Biochemist: Which surface of the target does the binder cover?

Structural biologist: A patch of strands, with an adjoining helix and loops, on a HicB family antitoxin from an Actinomycetes bacterium. Every structure and every gain, loss or tie here is a computational estimate, not a measurement.

Biochemist: The target sequence is: MKEVFTAQALRDGKWWVVSIEGTGKTQGKTLREAKEMAVDMISLFHELDATDFEVELIPVLPIKLDKEVKAARAAIVDLELRQIRVAKKSRKAAQDLVQAAGLTGKDAAEVLGISAQRVSQLLRADG

The starting antibody Fv is: VH: QVQLVESGGGLVQPGGSLRLSCAASGLTFRGYASNWVRQAPGKGLEWVSVIAYKDRTYYADSVKGRFTISRHNSKNTLYLEMNSLRPEDTAVYYCARRDSGATPGFDVWGQGTTVTVSS VL: DIQLTQSPSSLSASVGDRVTITCQASQDRFIDVNWYQQKPGKAPKLLIYDTSKLHTGVPSRFSASGSGTDFTFTISSLQPEDIATYYCQHQNFSSPLEWTFGGGTKVEIK

Structure prediction before any mutation:
């Protein structure tokens, strides 16, 4: 099981600053660079191969911006869940229209308000 | 008891070469970041080089390309190979490191070995 | 790279005096600073790490603080055995890696 180092990344001017208690401080101009530097620092001071651990950086943001970002991320997740639910409902409806009601795929598409190509995909993707 | 002992210093002409050694007892160089730090006569401390896990090496700009840090884990010895020596390389050379690897700073030092680069 | 400038370069004080040494970084790279004591003819000894943390076995009269570019080292009551040169150092992990020491502060007894 890989060891995970979790560290906060603080924005200060053009830099992201990463402090890891008992290890040291490093920085990067991007979160990606700061993470790469943190991996190198941990590897050097903890005597670990870079492939034997993970680093999770947690960006620290001003409270108003942090709330905005969290709300946006929640909305993105909600959209993904809604897309899954729509696909499930659309498959069930397409199956019922074609199999139970006997409509053609073209007519089922018209009723559902989607393309005939999409109806064909929904009917093929069993399982 | 942890000890570091440097050796290999001496008098050498400009352009010459020397190899310094640092023998450890009570601790191992394998897997631990280990450093060379030097001090010119009457001057301050200058970090020179570090060797770390998987023999990754880093050098101060003043010595890059001329000095090579290495270690031999079975002999528990740290080395500094110095080439193209200059008068400004004249210094006492210390090996130094963290004792346990967790505390920043060098809390284990050798006694130093003197290198003099002079015509 | 980050250069460290110590002030003063030397000082003289009486036993019992409060001694303060400053270390200034050439730029704010969010560093922590270590402090070393070096007596003549001896290797340096680590006193303080991570800007303010006292190393094991170091007397409590030694202390330090700072942030940004300004760091301070203090001996609350100078003792005869504190005659030495003191160095600040940073070990910020950067690319390229360069760890630097300050120029040193020589402390003498009047």
């Amino acid at each position: 099981m890989k060891e995970v180092f979790t560290a906060q990344a603080l924005r200060d001017g053009k830099w992201w600053v990463v402090s890891i208690e008992g290890t040291g401080k490093t920085q990067g101009k991007t979160l990606r660079e700061a993470k790469e530097m943190a991996v190198d620092m941990i590897s050097l001071f903890h005597e670990l191969d870079a492939t034997d651990f993970e680093v999770e950086l947690i960006p620290v943001l001003p409270i108003k911006l942090d709330k905005e970002v969290k709300a946006a991320r929640a909305a993105i997740v909600d959209l993904e869940l809604r897309q899954i639910r729509v696909a499930k409902k659309s498959r069930k409806a397409a199956q019922d229209l074609v199999q139970a009601a006997g409509l053609t795929g073209k007519d089922a598409a018209e009723v559902l308000g989607i393309s005939a190509q999409r109806v064909s995909q929904l009917l093929r993707a069993d399982g | 008891q942890v000890q570091l002992v440097e050796s290999g210093g001496g008098l050498v002409q400009p352009g010459g070469s020397l190899r310094l050694s640092c023998a450890a007892s009570g601790l191992t160089f394998r897997g631990y970041a280990s450093n060379w730090v030097r001090q010119a006569p009457g001057k301050g401390l200058e970090w020179v080089s570090v060797i770390a896990y998987k023999d990754r090496t880093y050098y101060a700009d003043s010595v890059k390309g001329r000095f090579t840090i290495s270690r031999h884990n079975s002999k528990n010895t740290l080395y500094l190979e110095m080439n193209s020596l200059r008068p400004e390389d004249t210094a006492v050379y210390y090996c130094a490191r963290r004792d346990s690897g967790a505390t920043p700073g060098f809390d284990v030092w050798g006694q130093g070995t003197t290198v003099t680069v002079s015509s | 790279d980050i250069q460290l400038t110590q002030s003063p370069s030397s000082l003289s004080a009486s036993v019992g005096d409060r001694v303060t040494i400053t270390c200034q970084a050439s730029q704010d790279r969010f560093i922590d600073v270590n402090w070393y004591q070096q007596k003549p003819g001896k290797a340096p000894k680590l006193l303080i790490y991570d800007t303010s943390k006292l190393h094991t076995g170091v007397p409590s009269r030694f202390s330090a603080s700072g942030s940004g570019t300004d760091f301070t080292f203090t001996i609350s009551s100078l003792q005869p055995e504190d005659i030495a040169t003191y160095y600040c150092q940073h070990q910020n992990f950067s690319s390229p890696l360069e760890w630097t020491f300050g120029g040193g502060t020589k402390v003498e007894i009047k």

H: and L: mark its heavy and light chains, each numbered sequentially. Unprefixed residues are the target's, and the parent is the best design so far.

In H:G31N+H:Y32F+H:K54Q, the glycine and tyrosine graze Glu47 and the lysine pairs with Asp49. Is this a weaker or stronger partner?

Structural biologist: Apparently neither, as modelled, so the parent stays. The salt bridge goes, while H:Phe32 and H:Ala33 make backbone hydrogen bonds to Glu47, perhaps compensating.

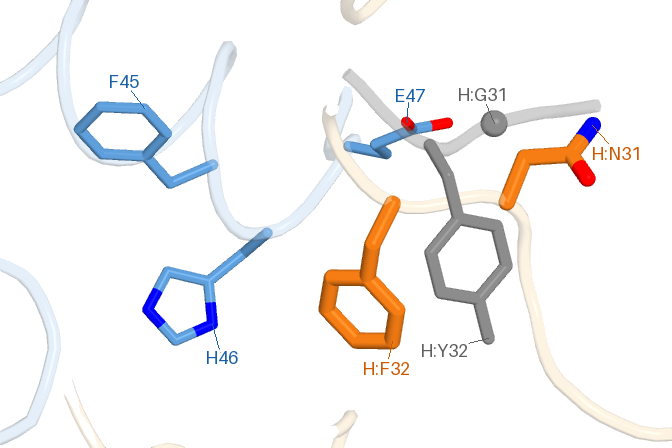
H:Y32F and H:G31N near Phe45, His46 and Glu47, with old side chains gray, new ones orange and target residues blue. Each close-up shows one of several predicted models, with close polar atoms joined by dashes; some don't hold up in repeat predictions, and the text doesn't count them.

Biochemist: H:R98F+H:G101N+L:F93Y changes an arginine that bonds to the Thr23 backbone and touches Phe45, and a glycine without steady contacts. L:Phe93 lies against Met37, Asp40, Met41 and Leu44, its backbone bonding to Lys25, Thr26 and Gln27. Is that beneficial?

Structural biologist: No, it is predicted to be detrimental, with no reliable placement. Phenylalanine cannot supply the arginine's hydrogen bond, which may matter.

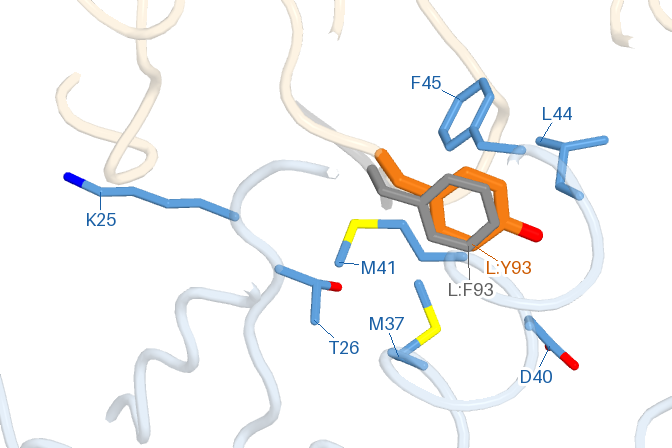
L:F93Y beside Lys25, Met37, Asp40 and Leu44.

Biochemist: H:A52S+L:D32Y+L:F93I alters that same phenylalanine, an alanine against Leu44 and an aspartate paired with Lys25. How does it bind?

Structural biologist: More weakly than the parent, by prediction, and its position is uncertain. Removing the charge facing Lys25 is one plausible cost.

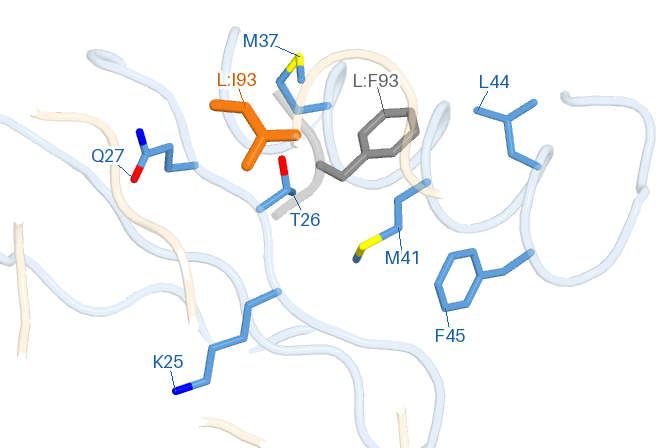
L:F93I near Lys25, Thr26, Met41 and Leu44.

Biochemist: H:G101K+L:F30R+L:F93Y revisits the free glycine and L:Phe93, and replaces a ring resting on Asp12, Trp15 and Val17. Does it gain binding?

Structural biologist: No, predicted binding is about neutral, and the parent stands. H:Lys101 reaches His46, L:Arg30 keeps Val17, and L:Tyr93 hydrogen-bonds to Asp40. Tyrosine can evidently fit there, which points suspicion at its earlier companions.

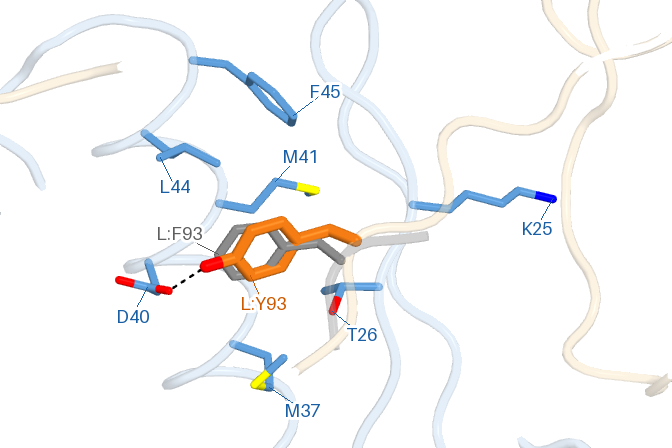
L:F93Y with Lys25, Asp40, Met41 and Phe45.

Biochemist: H:Y58F+H:R98P+L:F30Y changes a tyrosine on Leu44, the arginine at Thr23 and the ring on Trp15. What is the effect?

Structural biologist: Unfavourable: computed binding suffers, and no convincing pose emerges. H:Arg98 is lost again, and proline may also distort its loop, though neither effect is isolated.

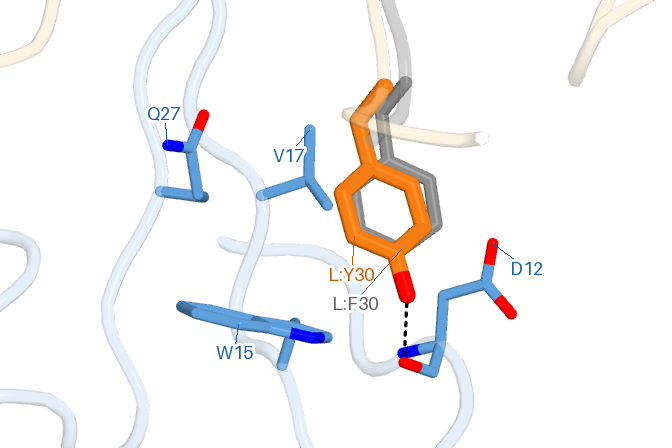
L:F30Y near Asp12, Trp15, Val17 and Gln27.

Biochemist: H:G31N+L:F93I combines the glycine by Glu47 with the phenylalanine on the helix. How does affinity change?

Structural biologist: The prediction is that it probably falls, with docking unresolved. H:G31N appears earlier in a neutral candidate, so the smaller isoleucine may fit poorly in this setting.

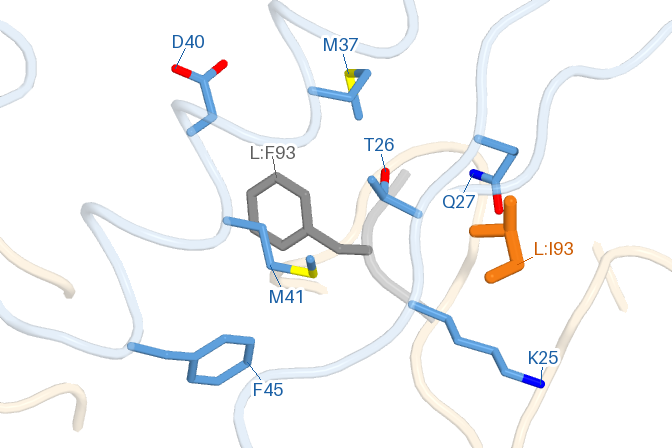
L:F93I laid onto the parent's pose, near Lys25, Met37, Met41 and Phe45.

Biochemist: H:R30S+L:F93I+L:E98A joins that isoleucine edit to changes at two charged residues without steady contacts. Weaker or stronger?

Structural biologist: Much stronger, the models suggest, and it becomes the parent. L:Ile93 sits on strand residues Val17, Lys25, Thr26 and Gln27, away from the helix. H:Tyr53 and H:Arg56 take up Leu44 as H:Tyr58 leaves it, and H:Ala33 meets Phe45 as H:Arg98 lets go. Since L:F93I also appears in weaker candidates, its companions probably enable this rearrangement, perhaps by freeing the loop, as L:Ala98 itself makes no steady contact.

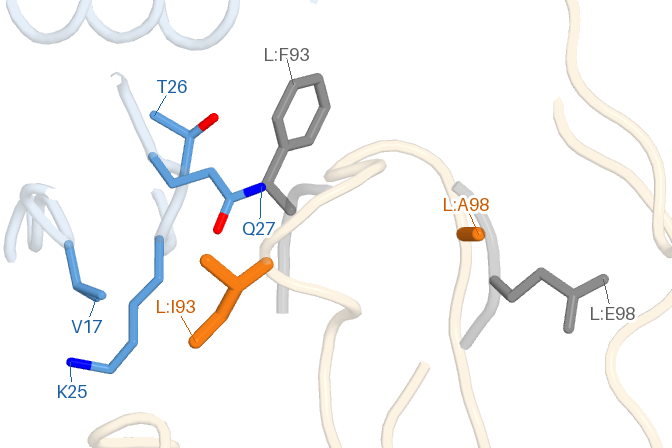
L:F93I and L:E98A near Val17, Lys25, Thr26 and Gln27, with the earlier binder laid onto this candidate's pose.

Biochemist: In H:Y53W+L:D28Y+L:S94E, the tyrosine covers Ser43, Leu44, Glu47 and Leu48 and bonds to Asp49. The aspartate brushes Asp12, the serine Gln27. Is this beneficial?

Structural biologist: No, it is computed to be severely detrimental, without a dependable pose. Tryptophan is bulkier and lacks the hydroxyl, so it may suit this site poorly.

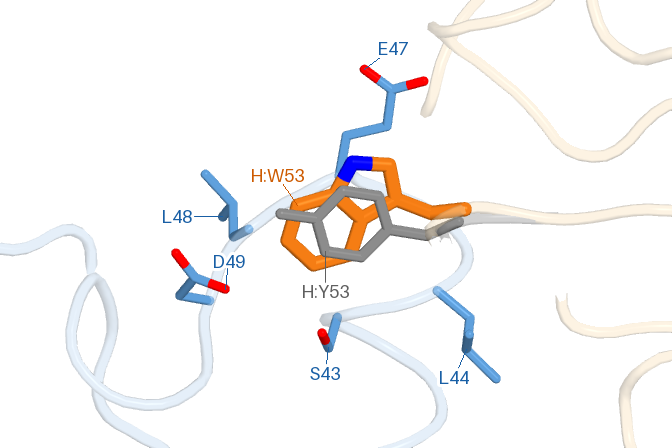
H:Y53W among Ser43, Leu44, Glu47, Leu48 and Asp49.

Biochemist: In H:Y32F+H:T103V+L:W99Y, only the tyrosine has a steady contact in the parent, a backbone bond to Glu47. How does this compare?

Structural biologist: It is predicted to bind more tightly, and all three edits carry forward. H:Phe32, H:Val103 and L:Tyr99 only skim Glu47, Gly22 and Phe45, respectively. H:Arg98 trades a bond to Gly22 for packing on Phe45, and H:Ser100 gains a backbone bond to His46, so the benefit may come through better seating of that loop.

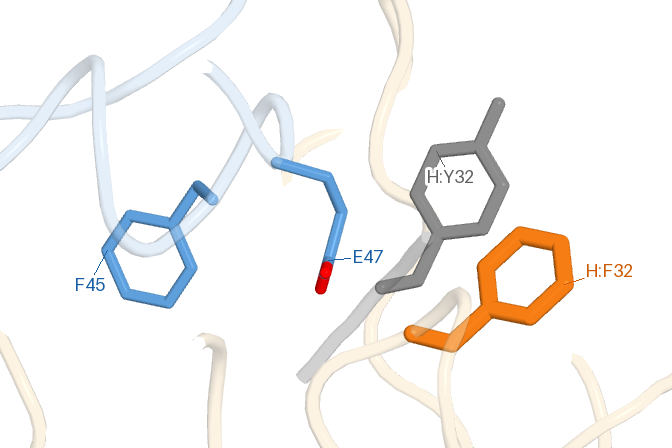
H:Y32F beside Phe45 and Glu47.

Biochemist: H:G31L+H:Y53L+H:R56T changes the glycine by Glu47, the tyrosine bonded to Asp49, and an arginine that pairs with Asp40 and leans on Leu44. Is it a gain?

Structural biologist: No, it loses heavily in predicted binding and cannot be placed reliably. The shorter replacements probably give up both acidic partners and some cover over Leu44.

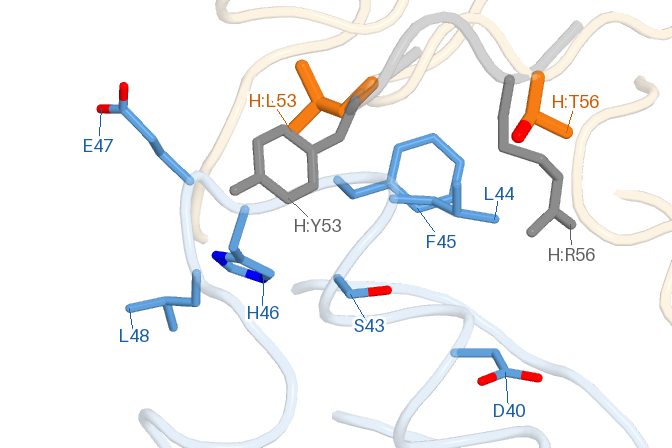
H:Y53L and H:R56T near Asp40, Leu44, Glu47 and Leu48.

Biochemist: H:S100N+H:V103T+L:S94D alters the serine bonded to His46 and residues grazing Gly22 and Gln27. How would you characterise it?

Structural biologist: Unfavourable in the models, so the parent remains. H:Asn100 merely brushes Phe45 and His46, H:Thr103 loses contact, and L:Asp94 still skims Gln27. Backbone bonds to His46 and from L:Ile93 to Thr26 disappear, suggesting less snug loops.

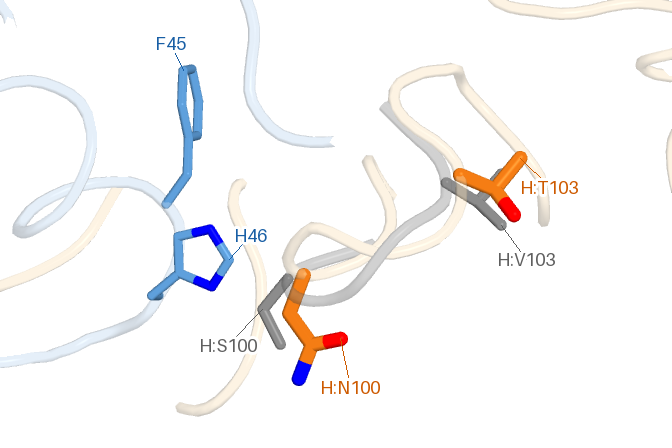
H:S100N and H:V103T near Phe45 and His46.

Biochemist: In H:S30G+H:G101L+L:I93V, the serine grazes Glu47 and the glycine Gly22 and His46. The isoleucine contacts Val17, Thr26 and Gln27. What happens to affinity?

Structural biologist: It is expected to drop. L:Val93 keeps those neighbours but not the Thr26 backbone bond. H:Leu101 presses on His46, while H:Ser100 loses its bond there and H:Arg98 leaves Phe45. The leucine may displace its own loop.

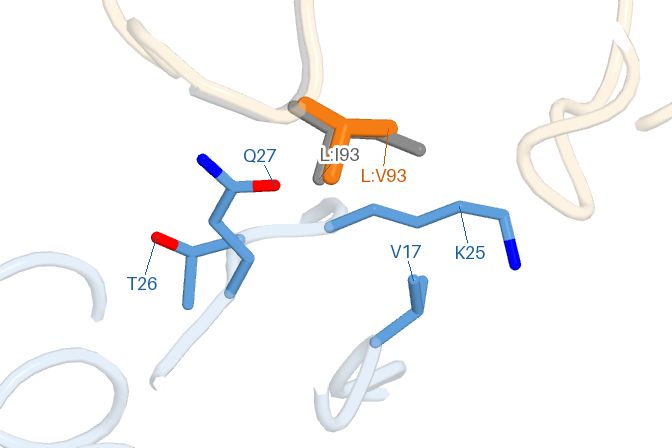
L:I93V against Val17, Lys25, Thr26 and Gln27.

Biochemist: H:Y53N+H:R56F+L:F30L replaces the partners of Asp49 and Asp40, plus the ring now on Leu10, Asp12 and Val17. Weaker or stronger?

Structural biologist: Far weaker, it appears from the prediction. H:Asn53 finds backbone bonds but misses Asp49, H:Phe56 keeps Leu44 without the salt bridge, and L:Leu30 loses Leu10. The heavy-chain contacts from H:Arg98 to Phe45, H:Ser100 to His46 and H:Pro104 to Gly22 also go. The new bonds seemingly cannot offset these losses.

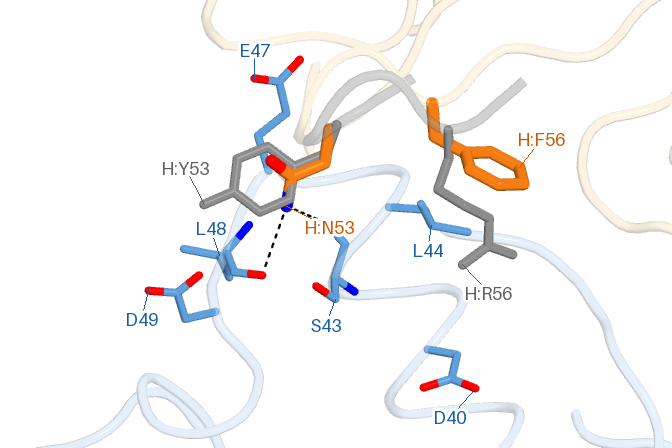
H:Y53N and H:R56F near Asp40, Ser43, Leu44 and Asp49.

Biochemist: H:F29I+H:A102G changes a phenylalanine without steady target contact and an alanine just reaching Gly22. Is that beneficial?

Structural biologist: Yes, it is predicted to be, and it becomes the parent. H:Ile29 stays clear of the target, H:Gly102 still skims Gly22, and L:Ile93 loses its Thr26 backbone bond. The contacts do not explain the gain.

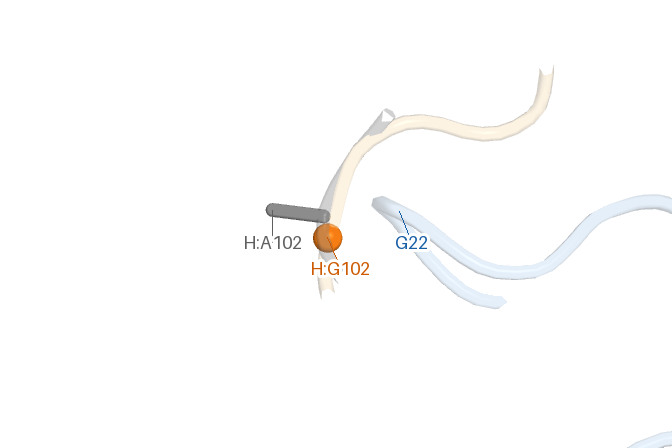
H:A102G next to Gly22.

Biochemist: Which design is best overall?

Structural biologist: That one, carrying H:F29I+H:R30S+H:Y32F+H:A102G+H:T103V+L:F93I+L:E98A+L:W99Y. Its predicted binding is far better than the start's, with moderate confidence in the interface.

Its sequence is: VH: QVQLVESGGGLVQPGGSLRLSCAASGLTISGFASNWVRQAPGKGLEWVSVIAYKDRTYYADSVKGRFTISRHNSKNTLYLEMNSLRPEDTAVYYCARRDSGGVPGFDVWGQGTTVTVSS VL: DIQLTQSPSSLSASVGDRVTITCQASQDRFIDVNWYQQKPGKAPKLLIYDTSKLHTGVPSRFSASGSGTDFTFTISSLQPEDIATYYCQHQNISSPLAYTFGGGTKVEIK

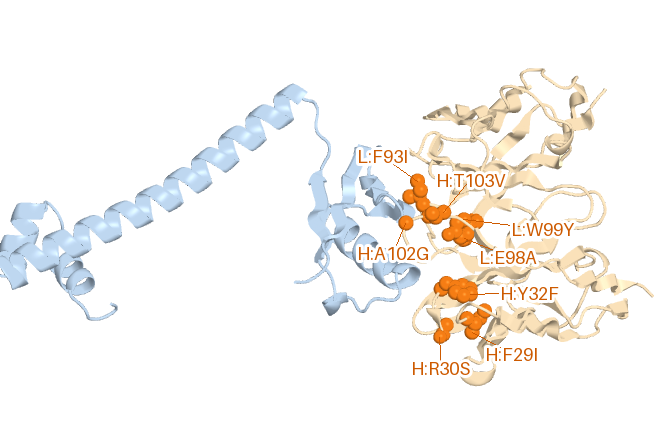
The final complex, target pale blue and binder pale orange, with side chains that differ from the start as orange spheres.

Biochemist: What does this target want from a binder?

Structural biologist: The predictions favour nonpolar cover for Leu44 and Phase45's stretch of helix, from H:Ala33, H:Ala52, H:Tyr53 and L:Leu97, and for Val17 on the strands, from L:Phe30 and L:Ile93. That isoleucine succeeds only alongside H:Ser30 and L:Ala98.

Around these they favour complementary charges: H:Arg56 for Asp40, L:Arg29 for Asp12, L:Lys53 for Glu21 and L:Asp32 for Lys25. H:Lys54 pairs with Asp49 but may be dispensable. H:Arg98 bonds to the Thr23 backbone, and a small H:Ser100 reaches His46.

They argue against replacing H:Tyr53, H:Arg56 or H:Arg98, or disturbing the loop's hold on Phe45 and His46. Because edits come in groups, these preferences remain inferences.